A phenylalanine near the C-terminus of the target, an immunity protein from Pseudomonas, offered a binder both an aromatic ring to pack against and a backbone open to hydrogen bonding. It belonged to a largely helical, hydrophobic surface bordered by lysines, histidines and an arginine. All structures and binding effects described here, however plausible, were computed rather than measured.

The target sequence was: MNIIEQIVKNEPLEEIVTVFALLKPLPHLDMMIRRHNPELVQHGELERTYTKLFEAGILAIGQKGLCIKGPNWKAPKFFLEKRYT

The 92-residue starting minibinder was: SKEEKDQYINYIVLLLIDTVENKDELEDAKKEVAFIIEMLINVAGPEAKKELKKKFKKRIKENGYDLDDPDKSKGAKPIKFPLKDVLKVFDN

A model of the two together, with the target as the first chain:
């Protein structure tokens, strides 16, 4: 099983977005998630998650469709534990 | 920090592997890889590109993929184009 597939299937959407919104713009992240776990995002959950994380100060708007870390950004557990790296 | 930068590079390698496993055409894979390299440069600087290429090549081989001949690849998914040609994107 591809490691990205493992992350997308095993981790909460909020934590996935906290890490990967820094690395992929929303349309690309949406396609990646839909490829491996379409149920996670098929009812607008991704856009709502971005909105929630912006409002909480976890993410901020960057350039070229990427996010940057907001003032309240905190690494999710799977990132801190190096679970997949 | 250096540790955080290394973690970003490691996750980008995972994104590159996912890209080459799931694209049907070489040119589509090259475009996505070029975009990901641009994003790395924006977050980690141009010097990180050499380390990313090295780690990507290492991960390709660890996953059982052949760089020259996709028909010789023994990994979990069929690779549909020569990975050596994807790696050329790092050379500009």
């Amino acid at each position: 099983m591809n490691i990205i597939e493992q992350i997308v299937k095993n981790e909460p959407l909020e934590e996935i977005v906290t890490v990967f919104a820094l690395l992929k713009p929303l349309p690309h992240l949406d396609m990646m998630i839909r490829r491996h776990n379409p149920e996670l995002v098929q009812h607008g959950e991704l856009e709502r998650t971005y909105t929630k994380l912006f409002e909480a100060g976890i993410l901020a708007i960057g350039q070229k469709g990427l996010c940057i870390k907001g003032p309240n950004w905190k690494a999710p557990k799977f990132f801190l534990e190096k679970r997949y790296t | 920090s250096k540790e955080e930068k290394d973690q970003y590079i490691n996750y980008i390698v995972l994104l590159l592997i996912d890209t080459v496993e799931n694209k049907d055409e070489l040119e589509d894979a090259k475009k996505e890889v070029a975009f990901i390299i641009e994003m790395l440069i924006n977050v980690a600087g141009p010097e990180a590109k050499k380390e990313l290429k090295k780690k990507f090549k290492k991960r390709i081989k660890e996953n059982g993929y052949d760089l020259d001949d996709p028909d010789k690849s023994k990994g979990a998914k069929p690779i549909k184009f020569p990975l050596k040609d994807v790696l050329k994107v790092f050379d500009n």

The binder's first helix lay across that phenylalanine, F79, and target residues I4, F20 and L23, while its second helix reached target P25, H28 and L66. Each mutant was made from, and compared with, the best binder so far, called the incumbent.

E21N, in the first helix, left predicted affinity essentially unchanged. Both glutamate and asparagine hydrogen bonded to target N2, so this contact appeared not to require a charge. The starting design remained the incumbent.

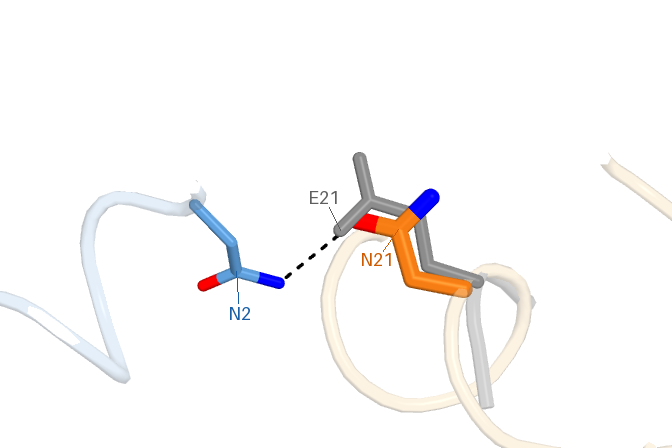
E21N is shown beside target N2, with the old side chain in gray, the new one in orange and target residues in blue. Throughout, dashed lines are the polar contacts of just the one model drawn; the discussion ignores those that don't recur across predictions.

The calculation was indifferent to E32D, in the second helix, and the edit was not kept. Glutamate had formed a salt bridge with target K24, whereas the shorter aspartate found no lasting partner. The bridge apparently contributed little, as is common for ion pairs that compete with water.

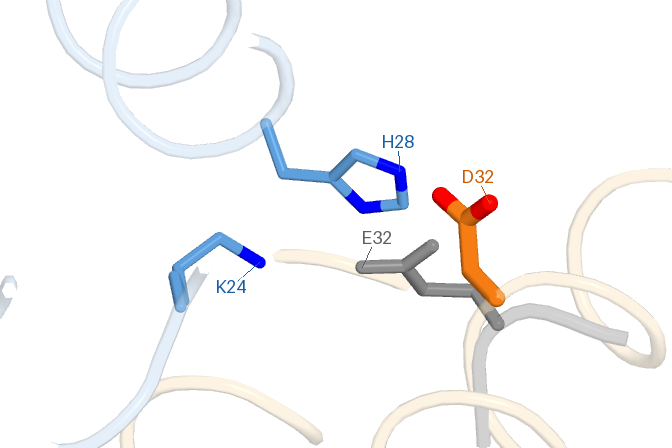
E32D is shown with target K24 and H28.

Combining Y11Q with F35Q produced a large predicted loss. Binder Y11 had rested among target I7, F20, F78, F79 and T85, and binder F35 against target P25 and H28. The mutant could not be placed reliably on the target. Polar glutamines were probably poor substitutes for rings on these mostly nonpolar surfaces, although the two effects could not be separated.

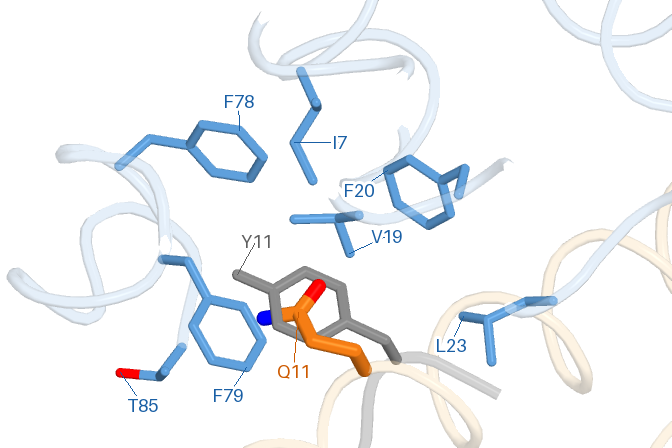
Y11Q is shown among target I7, V19, F20, L23, F78, F79 and T85.

L14D with R59M was strongly disfavored by the calculation. Binder L14 had covered target I3 and I4, while R59, in the third helix, only grazed I3. No dependable binding mode emerged for the mutant. The cost of placing a carboxylate against isoleucines offered a likely explanation, but a contribution from R59M could not be excluded.

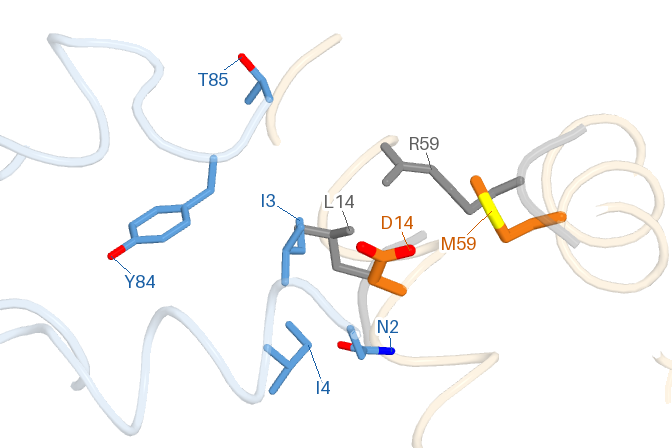
L14D and R59M are shown with target N2, I3, I4, Y84 and T85.

N92Q, at the binder's C-terminus, brought neither a predicted gain nor a loss. Neither amide engaged the target consistently from this loop position, and the incumbent stood.

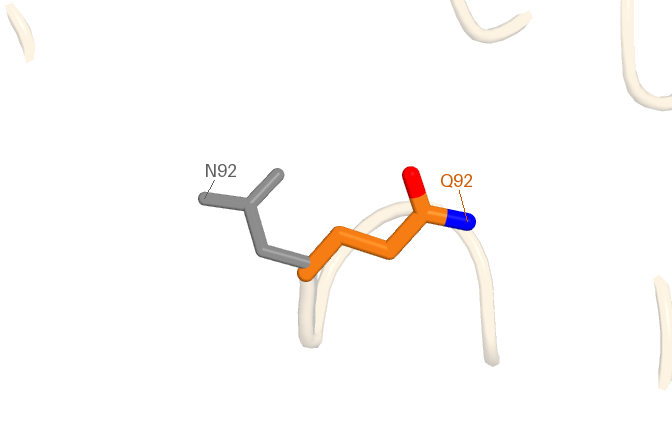
N92Q is shown with no target residue near enough to draw.

Predicted affinity decreased with D18L, in the first helix. Aspartate had hydrogen bonded to target N2 and H36 and paired with R35, besides lying against I4. Leucine still touched I4 and reached target M32, but this packing seemed insufficient to replace the polar network.

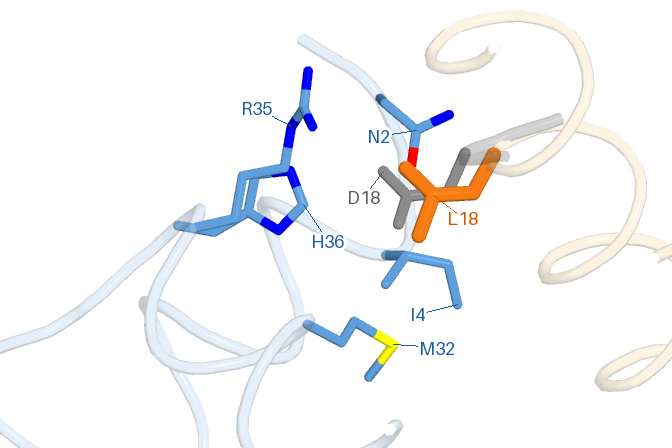
D18L is shown with target N2, I4, M32, R35 and H36.

With E32L, the modelled interface held level, and the incumbent was retained. Leucine gave up the salt bridge to target K24 without establishing another contact, again suggesting that the bridge was dispensable.

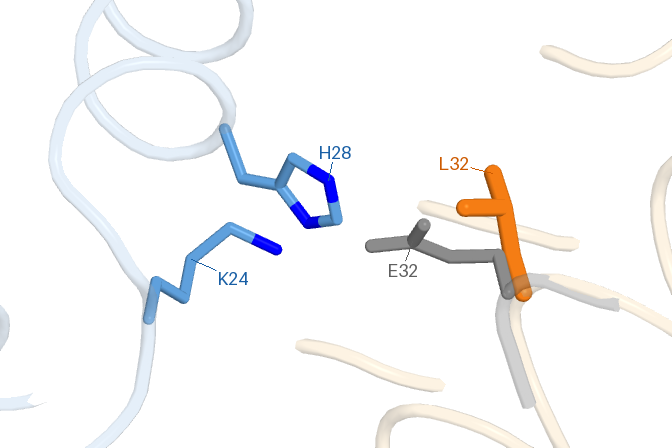
E32L is shown near target K24 and H28.

E4D together with Y11K caused the modelled interface to deteriorate sharply. Binder E4 had paired with target K69, and Y11 had occupied the hydrophobic patch around target F20, F78 and F79. The mutant's placement was too uncertain to assign new contacts. Both mutants lacking Y11 had thus fared badly, consistent with a need for its ring, although each carried a second edit.

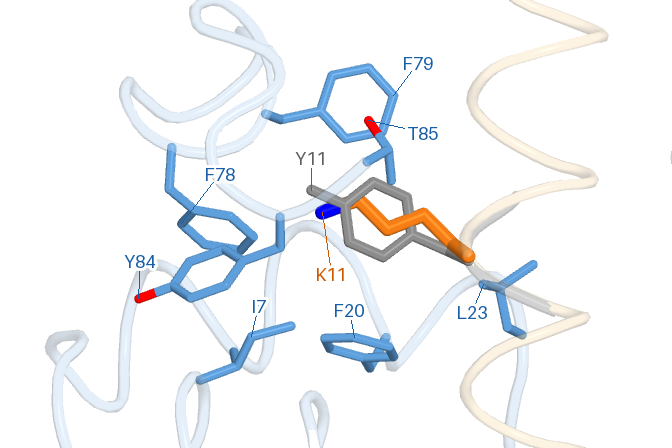
Y11K, laid onto the earlier design's pose, is shown with target I7, F20, L23, F78, F79, Y84 and T85.

N22W, in the first helix, made no appreciable difference to predicted affinity and was set aside. Asparagine had leaned on target R35, and tryptophan extended the contact to H36. Extra bulk at this polar edge appeared to be tolerated without benefit.

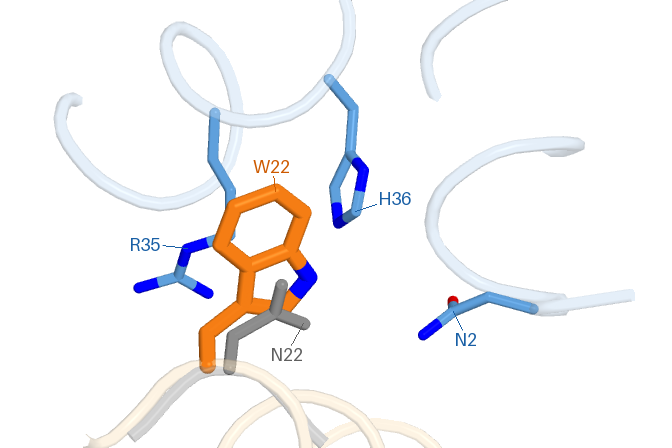
N22W is shown beside target N2, R35 and H36.

Y8F paired with F35L gave a predicted gain, and this mutant became the incumbent. Binder Y8 had touched target L22 and L23; phenylalanine kept both and added K69, W73 and F79. In the second helix, leucine retained target H28 but, in this model, not P25. Removing the tyrosine hydroxyl may have let the ring settle into nonpolar surroundings, though neither edit was tested alone.

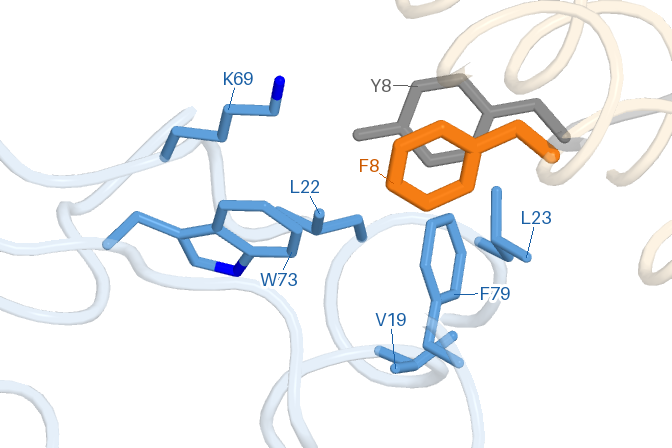
Y8F is shown among target V19, L22, L23, K69, W73 and F79.

E32W led to a steep decrease in predicted affinity. In the new incumbent, glutamate both paired with target K24 and hydrogen bonded to H28, whereas tryptophan lay against H28 and M31. Since aspartate and leucine had shed the salt bridge harmlessly, the bulk of the indole was the likelier cause. Those edits were made in the earlier background, however, so the lost hydrogen bond may also have mattered.

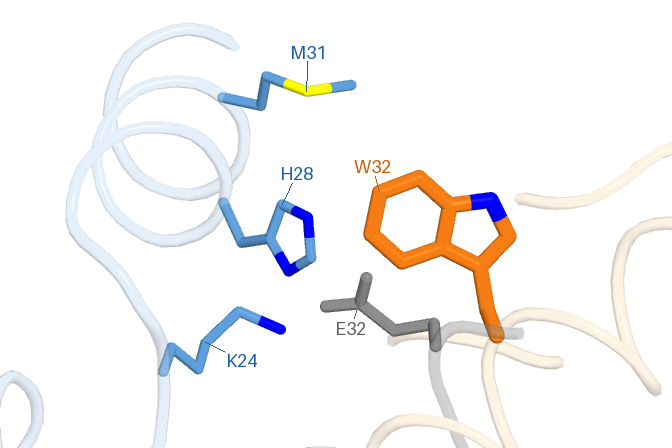
E32W is shown with target K24, H28 and M31.

The calculation favored N63L, in the third helix, and the edit was carried forward. Neither residue made sustained contact with the target, so the contacts did not explain the result. Leucine generally suits helices better than asparagine and might have steadied the binder's fold.

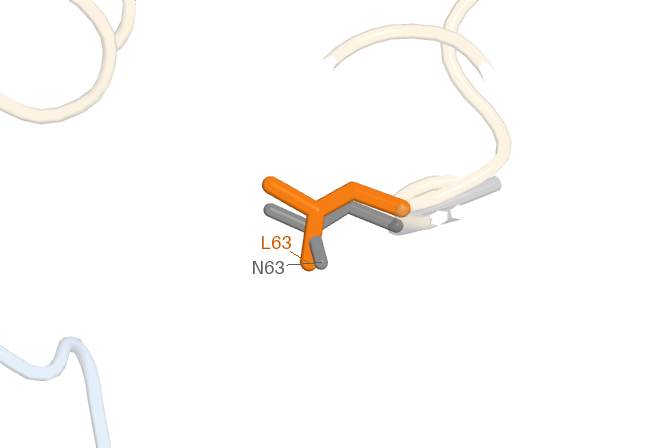
N63L is shown without target residues, none being close enough to draw.

L15V, in the first helix, was neutral in the calculation and was not adopted. Leucine had spanned target I4, F20, L23, K24 and M32, of which the smaller valine kept only F20 and K24. A new hydrogen bond from binder T19 to target K24 may have offset the reduced packing.

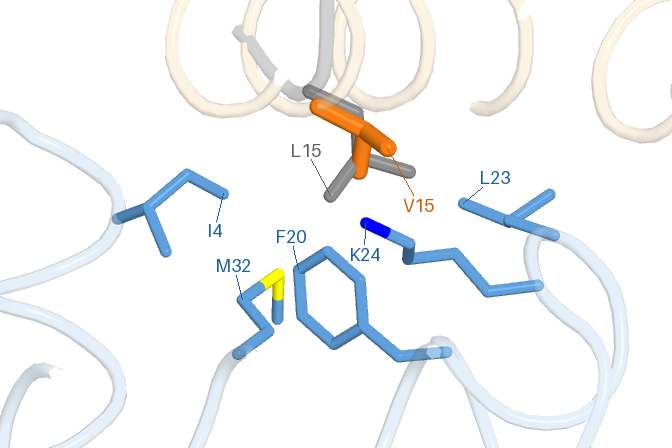
L15V is shown with target I4, F20, L23, K24 and M32.

Q7F and M39D together resulted in a predicted loss. Binder Q7 had hydrogen bonded to target T85 and the F79 backbone, while M39 had lain along target L22, L23, K24 and L66. In the mutant the binder shifted, bringing F7 onto target I4, F20, L23, K24 and M32 and leaving D39 without a stable partner. Binder E3 also lost its salt bridge to target K82, and binder E4 its contact with F79. Either removing the hydrogen bonds or presenting a charge to leucines could have displaced the binder.

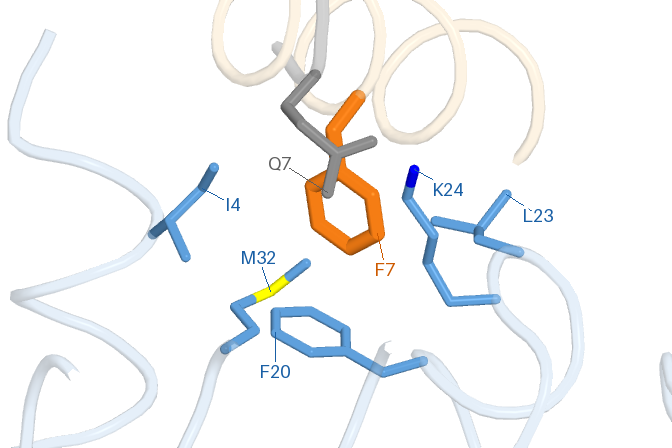
Q7F is shown with target I4, F20, L23, K24 and M32, with the old binder laid onto the new pose.

Predicted affinity stayed about the same with L14F, leaving the incumbent in place. Phenylalanine preserved the contacts with target I3 and I4 and also reached Y84 and T85. The position seemed to have room for a larger hydrophobic group, although leucine sufficed.

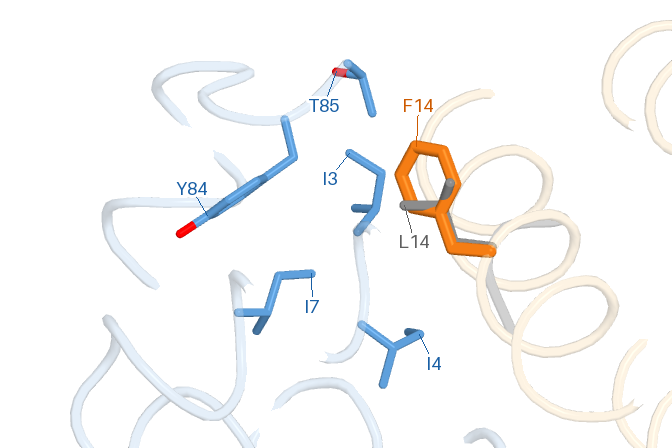
L14F is shown among target I3, I4, I7, Y84 and T85.

With I12A, in the first helix, the modelled interface improved, making this mutant the incumbent. Isoleucine had pressed against target L23, which alanine only brushed. Elsewhere, binder E4 gained contact with target W73, binder L40 with target L23, and binder V43 with target K69. The smaller side chain plausibly allowed both helices to seat more closely.

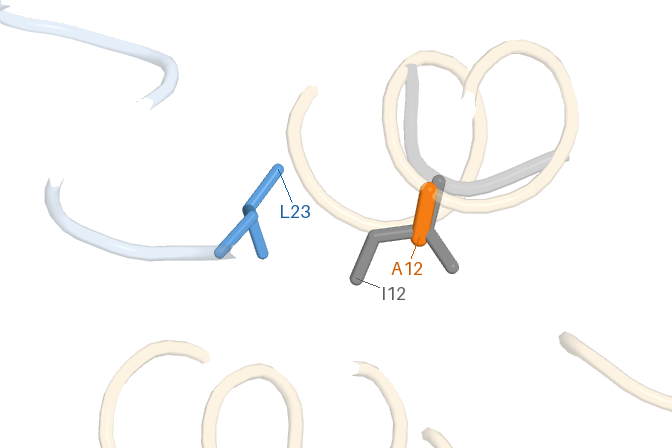
I12A is shown next to target L23.

F8V was neither favored nor disfavored by the calculation, so phenylalanine was retained. Valine held on to target L23 and F79 but relinquished L22, K69 and W73. Binder E4 also parted from target W73 and F79, and binder V43 from K69. In possible compensation, binder Y11, A12 and N42 packed against target V19, L23 and L66, respectively. A ring at position 8 therefore seemed unnecessary in this background.

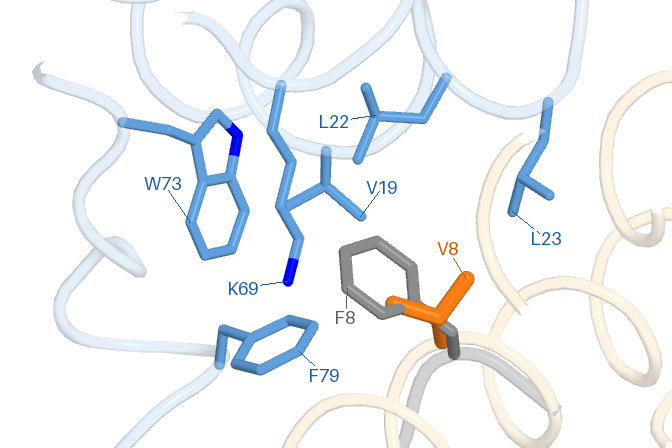
F8V is shown with target V19, L22, L23, K69, W73 and F79.

The best design overall carried Y8F, I12A, F35L and N63L, which together amounted to a large predicted gain over the start, with a confidently modelled interface.

Its sequence was: SKEEKDQFINYAVLLLIDTVENKDELEDAKKEVALIIEMLINVAGPEAKKELKKKFKKRIKELGYDLDDPDKSKGAKPIKFPLKDVLKVFDN

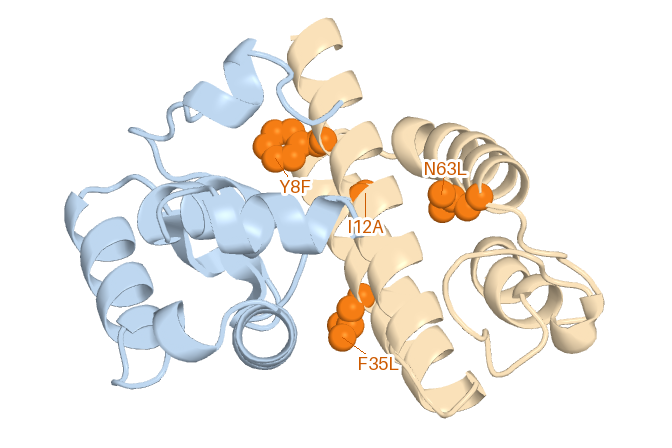
The final complex is shown with the target in pale blue, the binder in pale orange and the side chains that differ from the start as orange spheres.

Taken together, the predictions favored a first helix with a hydrophobic face: tyrosine at binder position 11 against target F20, F78 and F79, leucine or phenylalanine at 14, leucine or valine at 15, and phenylalanine or valine at 8. At position 12, facing target L23, alanine was preferred to isoleucine. Polar residues flanked this face, with aspartate at 18 engaging target N2, R35 and H36, and glutamine at 7 bonding to the F79 backbone. The favored second helix presented nonpolar L35, M39, L40 and V43, and leucine at 63 helped without a steady target contact.

The predictions argued against leucine at binder position 18 and tryptophan at 32. They also disfavored mutants that put polar or charged residues at 11, 14, 35 or 39, or phenylalanine at 7, although that evidence came only from paired edits. Added contacts alone, as at positions 14 and 22, brought no predicted gain. The calculations instead favored a closely fitting hydrophobic center with well-matched polar partners at either end.